The starting design was a 121-residue nanobody directed at base plate wedge protein 53 from Microbulbifer. All structures and changes in binding described here were computed rather than measured.

Target sequence: MDEDFAPRESDLSQTYREGDVTVQIDIYEDGEGGWLLEIVDENNNSTVWEDSFDTEQEALDEALDALREEGIAAFVGPVQEADEHW

Starting nanobody, numbered sequentially rather than by an antibody scheme: ELQLVESGGGLVQAGGSLTVSCAASGSGFALYTMGWSRQAPGKERELVAEITIRGTTNYADTVKGRFTISRDNAKNTLYLQMNSLKPEDTAMYYCAARKRSYRYSEDTAYWGQGTQVTVSG

Folding the sequences together gives this model.
């Protein structure tokens, strides 16, 4: 089905949990044969890796390494709803 | 760096519609979360709508169902379609872009100069 041109999301994308906190590891095609990596918290705060990965497994490995090294709290931010500025 | 220029503001009667646009210049537009904020006289700036890198949208409760944010990464342009306008929507509307990059020492955010939307009853 060739329904749209949105980047295809990797099956390796997953929820990561530490204690009561969760984030999403989002891995999707960059359109040039590589893979982009984001970590998104429950409030839609996004941390993006600016360089693509050659494989989806390398992106996942990097996400897990970053979460272990920095701790999940490093990727969590405030609510981004209508009553606040950026 | 990203530079943002809004356009399309103007005077419209209550119940009417208006589209504002934000043209971005620079590099990396596709890696930014984009958004519209507004500020009415005597009030604090408030987030109106945002759209993430992957296209997920979020809206202020006061505009849900009436406003639609969209982006065209090929044209480096952000849009806000405003329907069923009310006098309370009168404000300066600002385009904003933000990116939080892993292992950079600071978050990156850019703002446009704004476009005025005035809704008369």
């Amino acid at each position: 089905m060739d329904e749209d041109f949105a980047p295809r999301e990797s099956d390796l994308s997953q929820t990561y949990r530490e204690g009561d906190v969760t984030v999403q590891i989002d891995i999707y095609e960059d359109g040039e044969g590589g893979w982009l990596l984001e970590i998104v918290d429950e409030n839609n705060n996004s941390t993006v890796w600016e360089d693509s990965f050659d494989t989806e497994q390398e992106a996942l490995d990097e996400a897990l390494d970053a979460l272990r090294e920095e701790g999940i709290a490093a990727f969590v931010g405030p609510v981004q709803e209508a009553d606040e500025h950026w | 760096e990203l530079q943002l220029v809004e356009s399309g503001g103007g005077l419209v009667q209550a119940g009417g519609s208006l589209t504002v646009s934000c043209a971005a210049s620079g590099s990396g537009f596709a890696l930014y979360t984009m958004g519209w904020s507004r500020q009415a006289p005597g009030k604090e700036r408030e987030l109106v709508a945002e759209i993430t890198i992957r296209g997920t949208t979020n809206y202020a409760d006061t505009v849900k169902g009436r406003f639609t944010i969209s982006r065209d990464n090929a044209k480096n342009t952000l849009y806000l379609q405003m329907n069923s306008l009310k006098p309370e929507d009168t404000a300066m509307y600002y385009c904003a872009a933000r990116k939080r990059s892993y292992r950079y020492s600071e978050d990156t955010a850019y703002w446009g100069q704004g476009t005025q939307v005035t809704v008369s009853g």

The binder's CDR3 loop lay along a target strand, with Arg100 and Tyr102 pairing their backbones with target Val48 and Lys99 forming a salt bridge to target Glu50. In CDR2, Ile53 rested on the same valine, while Arg54 formed salt bridges with target Glu9 and Asp26. The target's terminal residue, Trp86, sat among binder Thr33, Leu47, Ala96, Arg98 and Trp111. Each candidate was compared with the baseline, meaning the best design up to that point.

## Candidate 1: Y102R

Variant Y102R was predicted to be affinity-lowering. The CDR3 tyrosine had lain against target Thr47, Trp49, Ala66, Glu70 and Phe75, between a strand and a helix, and had hydrogen-bonded to Glu70. The arginine variant could not be placed reliably, but a charge complementary to Glu70 was presumably poor compensation for losing a ring in these largely nonpolar surroundings.

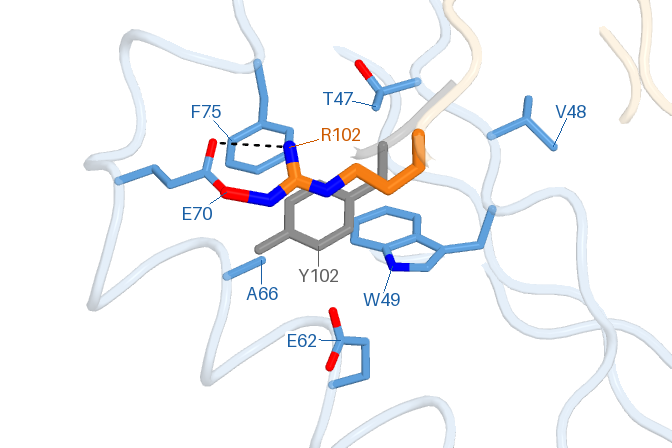
Y102R, with the old side chain gray, the new one orange and target residues, including Trp49, Glu70 and Phe75, blue. In every panel, a dashed line is a polar contact in that particular model; some don't hold up in repeat predictions, and the text doesn't count them.

## Candidate 2: Y102I

After Y102I, the binder was expected to bind far more loosely. Isoleucine retained hydrophobicity but had neither the flat ring that met target Trp49 and Phe75 nor a hydroxyl for Glu70. No dependable pose emerged, so the apparent need for shape and reach remained an inference.

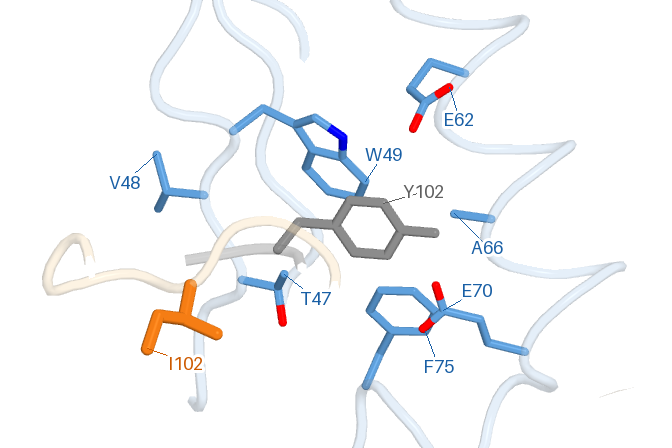
Y102I beside target Trp49, Ala66, Glu70 and Phe75.

## Candidate 3: R98W

The R98W variant was predicted to bind less avidly than the baseline. Arg98 in CDR3 had rested against target Trp86, an arrangement that can favor a cation beside an aromatic face. The variant's geometry was uncertain, though a rigid, neutral indole may have been too bulky or lacked a useful charge.

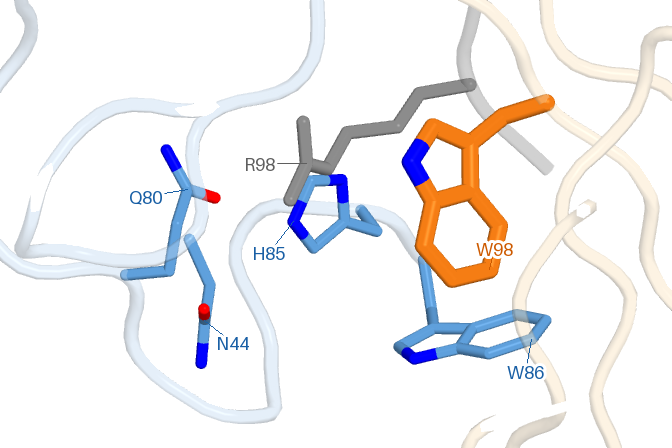
R98W with target His85 and Trp86.

## Candidate 4: R103H

R103H left computed binding essentially unchanged and was not retained. Arg103 in CDR3 had no persistent partner, and histidine only grazed target Trp49 and Glu62. Elsewhere, binder Ile53 and Arg54 gained packing against target Glu38 and Asp26, respectively, while binder Ser101 lost its hydrogen bond to target Glu50. These shifts may have offset one another.

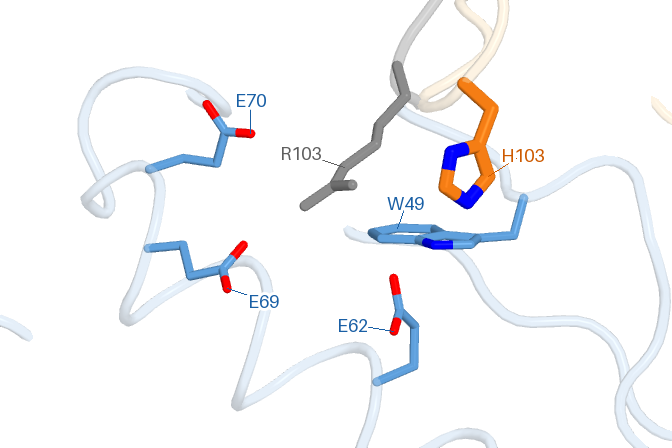
R103H with target Trp49 and Glu62.

## Candidate 5: T33R

T33R was a wash in the predictions. Like the threonine it replaced in CDR1, arginine leaned on target Trp86, and it added a hydrogen bond to the backbone of target Asn44. The cost of ordering a long side chain may have absorbed that gain, and the baseline kept threonine.

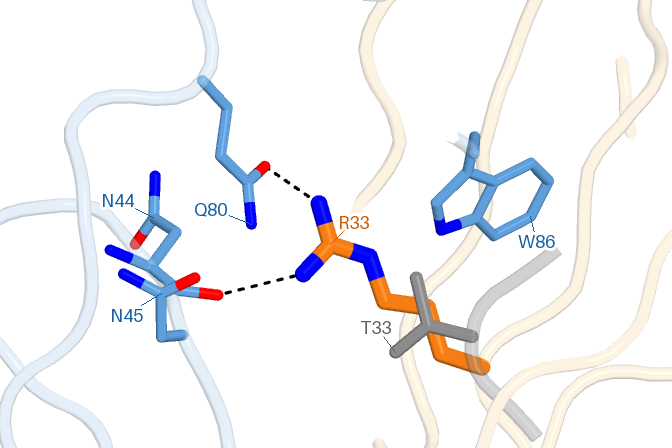
T33R with target Asn44 and Trp86.

## Candidate 6: K99R

Introducing K99R into the binder lowered its predicted affinity. The CDR3 lysine had lain across target Val48 and Glu50, forming a salt bridge with the latter. Arginine preserved the charge, which suggested that the slimmer shape of lysine mattered, although there was no trustworthy pose to confirm this.

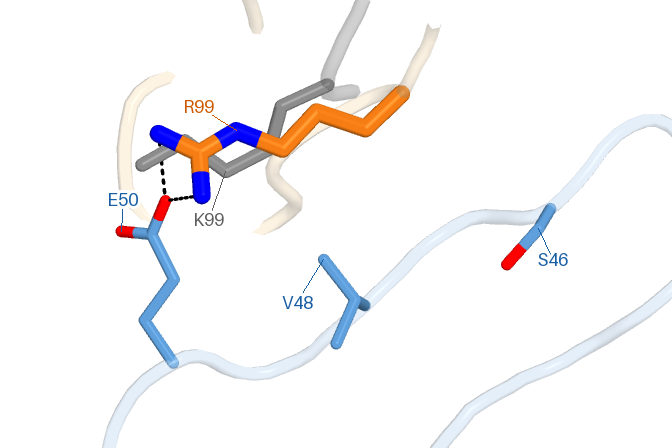
K99R with target Ser46, Val48 and Glu50.

## Candidate 7: N58D

Variant N58D was computed to be affinity-preserving and was set aside. Neither asparagine nor aspartate at this CDR2 position held a lasting contact with the target, so the added charge probably had little to act on. Binder Ile51 settled against target Phe5 without evident benefit.

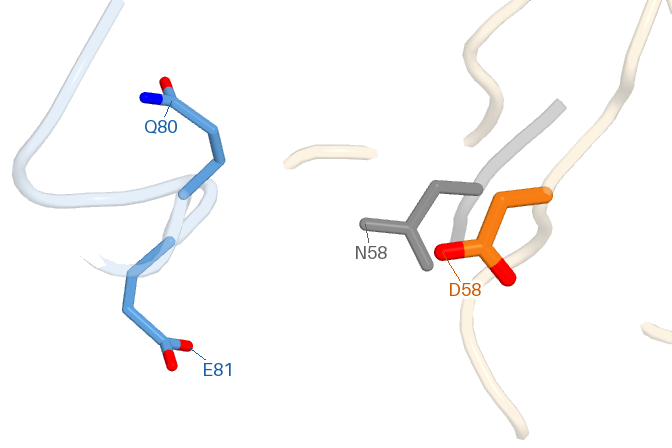
N58D with target Gln80 and Glu81.

## Candidate 8: Y102T

After Y102T, modelled binding was far looser. Threonine offered a hydroxyl, but probably on too short a side chain to reproduce the tyrosine's bond to target Glu70 or fill the space by Trp49 and Phe75. Its own contacts could not be established.

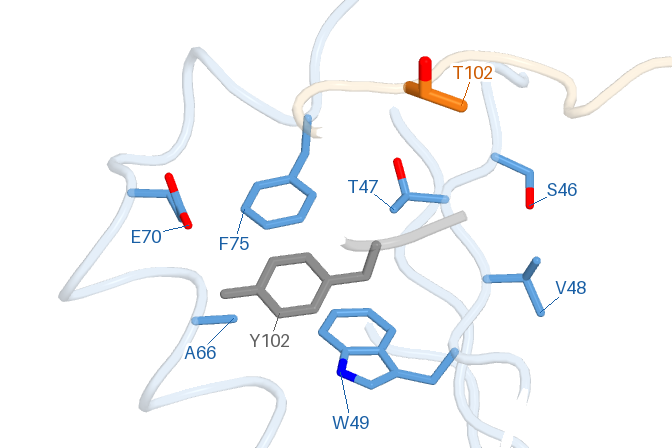
Y102T laid onto the earlier design's pose, with target Trp49, Glu70 and Phe75.

## Candidate 9: Y102M

The Y102M variant was expected to bind far less avidly than the baseline. Methionine can adapt to many nonpolar pockets, yet here it yielded no reliable pose. Taken together, the replacements at this position suggested that the target favored tyrosine's combination of aromatic packing and a distant polar tip. Arginine, the least damaging, may have imitated it in part through its planar, hydrogen-bonding end.

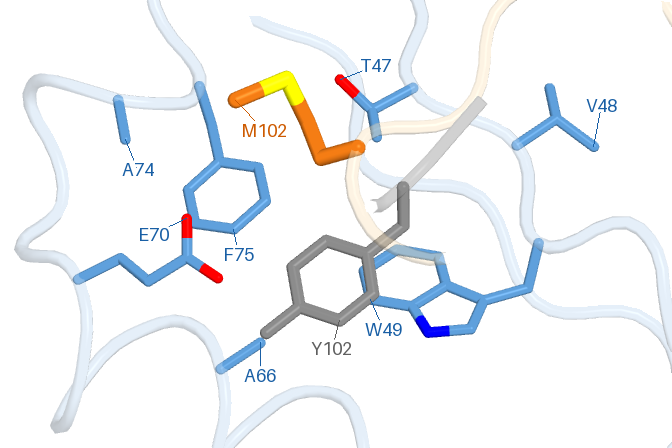
Y102M with target Trp49, Ala66, Glu70 and Phe75.

## Candidate 10: E50K

E50K strengthened predicted binding and entered the baseline. The binder's own Glu50, in CDR2, had merely brushed target Trp86, whereas lysine donated a hydrogen bond to the backbone of target Asn43. The neighboring residues also gained packing: binder Thr52 on target Asn44, Ile53 on target Glu38, and Arg54 on target Asp26. Exchanging a negative charge for a positive one plausibly suited this strongly acidic target and helped seat the loop.

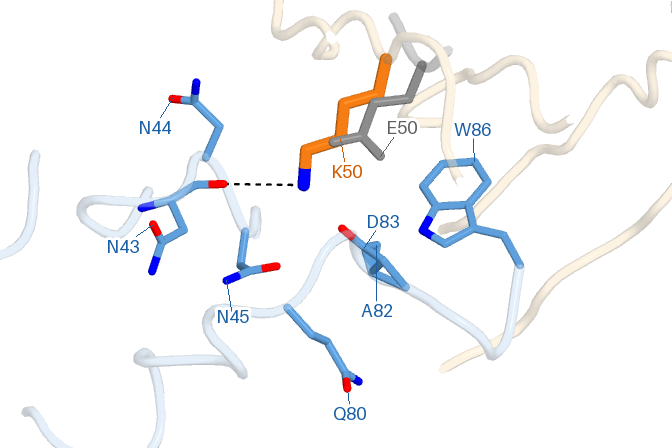
E50K with target Asn43, Asn44, Asn45 and Trp86.

## Candidate 11: G35E

G35E was a predicted setback. Gly35 in CDR1 had been in faint contact with target Trp86, and glutamate only skimmed target Gln80. Binder Ala96 lost its packing on Trp86, as did binder Arg71 on target Phe5. The absence of a side chain may have been useful here, leaving room for the target's tryptophan.

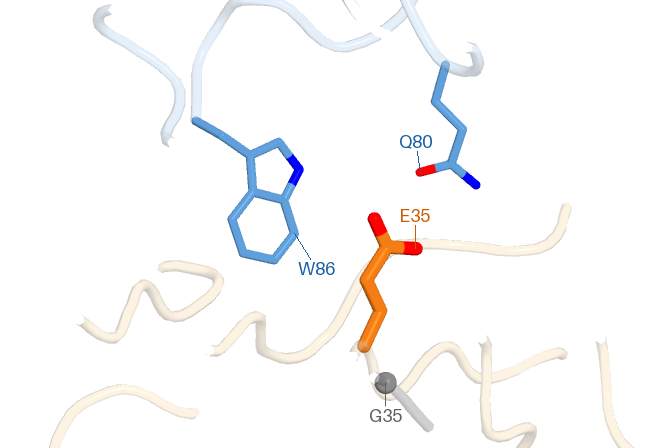
G35E with target Gln80 and Trp86.

## Candidate 12: I53P

Introducing I53P raised the computed affinity, and the mutation was carried forward with E50K. Isoleucine in CDR2 had touched target Tyr28, Glu38 and Val48, of which proline retained only Glu38, and binder Lys99 lost its packing on target Glu50. However, binder Arg54 gained a backbone hydrogen bond to Glu38. Proline restricts backbone rotation and may have held the loop in a shape suited to that bond, outweighing the lost packing.

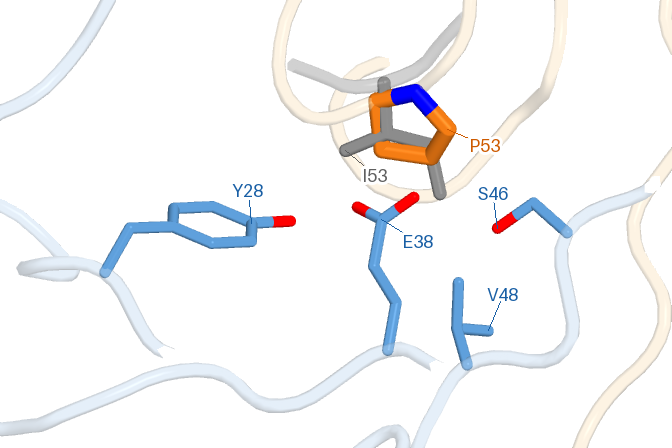
I53P with target Tyr28, Glu38 and Val48.

## Candidate 13: T52H

Variant T52H was classed as affinity-lowering in the predictions. Histidine kept the CDR2 threonine's packing on target Asn44, bonded to that residue's backbone and reached target Val40. Yet binder Lys50 lost its hold on target Asn43 and Asn44, and the backbone bond from binder Arg54 to target Glu38 disappeared. The larger ring seemed to gain its contacts at the expense of more valuable ones nearby.

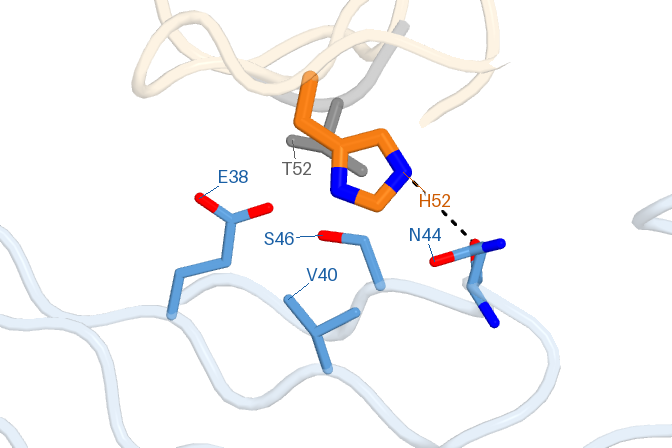
T52H with target Glu38, Val40 and Asn44.

## Candidate 14: P53S

After P53S, the binder was predicted to hold the target more loosely. Serine exchanged the proline's packing on target Glu38 for a hydrogen bond to target Tyr28. Since both isoleucine and serine fared worse than proline, backbone restraint seemed more valuable here than either bulk or polarity.

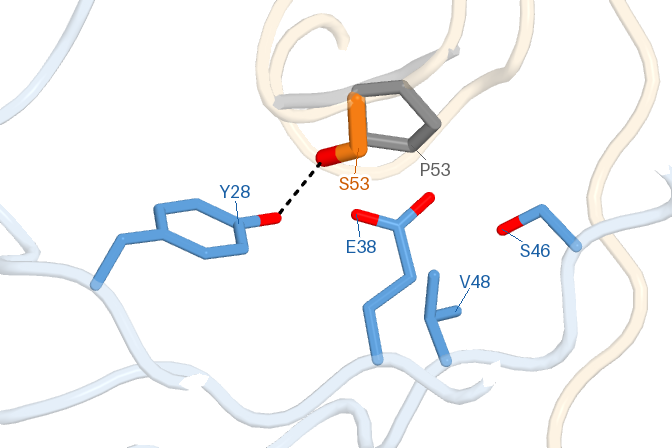
P53S with target Tyr28 and Glu38.

## Candidate 15: R98K

The R98K variant was expected to bind about as well as the baseline, which kept arginine. Lysine maintained the packing on target Trp86 but gave up a hydrogen bond to the backbone of target His85. Set beside R98W, this suggested that a flexible cation next to Trp86 mattered more than that bond.

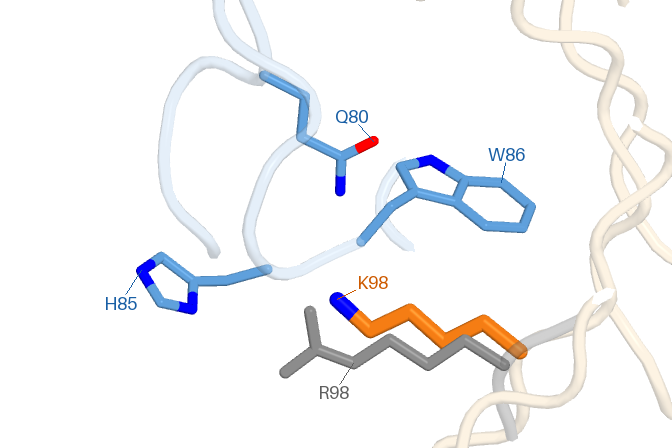
R98K with target Gln80, His85 and Trp86.

## Candidate 16: M34L

M34L left modelled binding much as it was and was not adopted. Both hydrophobic side chains at this CDR1 position made only glancing contact with target Trp86, which probably explained the indifference. New packing between binder Pro53 and target Val48 brought no clear advantage.

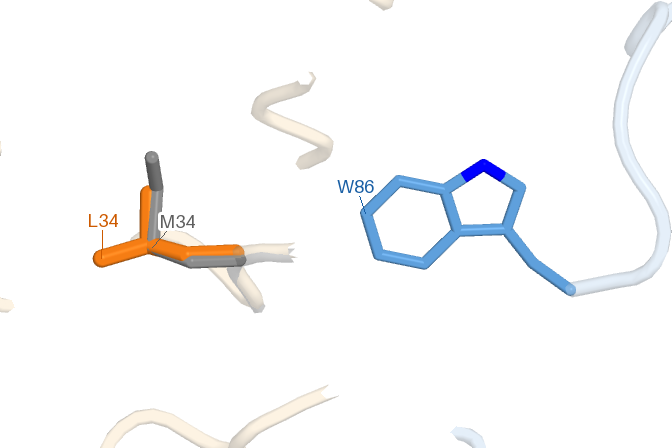
M34L with target Trp86.

## Candidate 17: R54E

R54E was computed to be a setback. The CDR2 arginine had lain against target Glu9, Asp26 and Tyr28, with a salt bridge to Glu9. Glutamate preserved the packing on Asp26 and Tyr28 and the backbone bond to target Glu38, but brought negative charge close to Glu9 and Asp26. Turning attraction into repulsion was the likely cause.

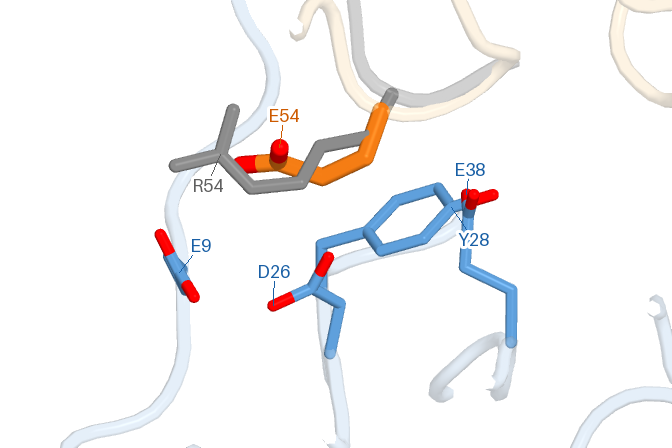
R54E with target Glu9, Asp26, Tyr28 and Glu38.

## Candidate 18: A109M

Introducing A109M raised predicted affinity, and it joined E50K and I53P in the baseline. Alanine in CDR3 had made no sustained contact, whereas methionine reached target Trp86, plausibly because its long, polarizable side chain suited the indole. Other shifts may have contributed: binder Asn58 met target Asn44, binder Lys99 regained packing on target Glu50, and binder Arg100 bonded to target Thr47. Binder Ser101 lost its hydrogen bond to target Glu50.

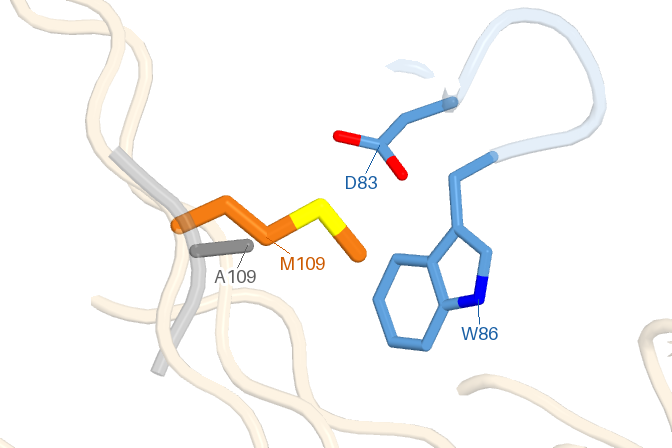
A109M with target Asp83 and Trp86.

## Candidate 19: T57Y

Variant T57Y was predicted to be affinity-preserving and was not kept. Thr57 in CDR2 had made a backbone hydrogen bond to target Asn44, which tyrosine scarcely contacted. Binder Asn58 also came away from Asn44, and binder Arg100 lost a bond to the backbone of target Phe75. The contacts did not explain why these losses were tolerated.

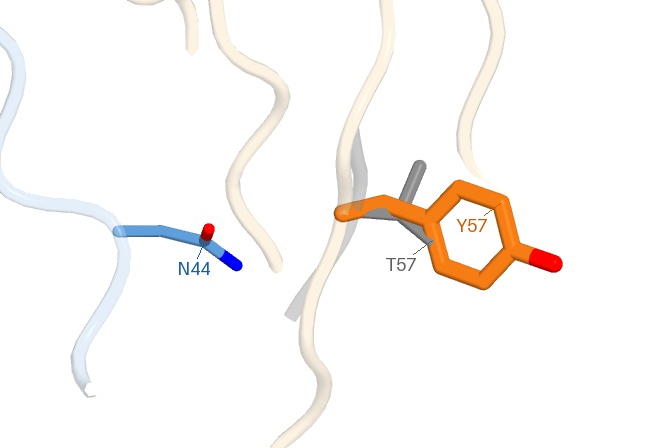
T57Y with target Asn44.

## The resulting design and the target's preferences

The best design combined E50K, I53P and A109M. It was predicted to bind far better than the starting nanobody, and its interface was modelled with confidence.

Final sequence: ELQLVESGGGLVQAGGSLTVSCAASGSGFALYTMGWSRQAPGKERELVAKITPRGTTNYADTVKGRFTISRDNAKNTLYLQMNSLKPEDTAMYYCAARKRSYRYSEDTMYWGQGTQVTVSG

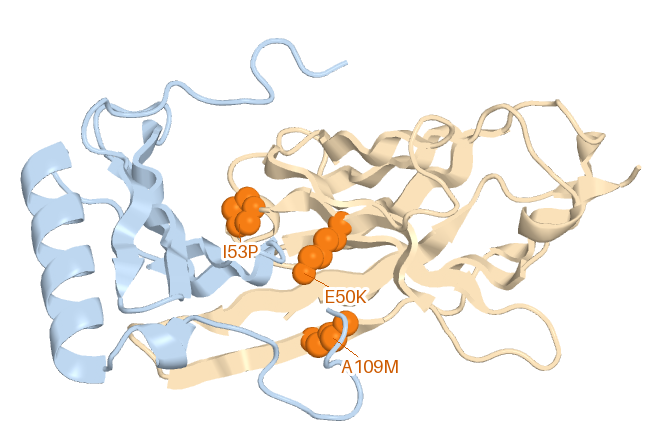
The whole final complex, with the target pale blue, the binder pale orange and the side chains changed by E50K, I53P and A109M as orange spheres.

In CDR3, the predictions favored backbone pairing with target Val48, a lysine at position 99 for target Glu50 and, above all, a tyrosine at 102 among target Trp49, Ala66, Glu70 and Phe75. In CDR2, they favored positive charges at 50 and 54, facing the target's Asn43 backbone and its acidic Glu9 and Asp26, with a compact threonine at 52 and a proline at 53 between them. Around target Trp86, they favored arginine or lysine at binder position 98, methionine at 109 and glycine at 35.

Binder positions 33, 34, 57, 58 and 103 tolerated the mutations tried without benefiting. The predictions argued against acidic side chains at 35, 50 and 54, bulky rings at 52 and 98, arginine at 99, and every tested replacement of Tyr102.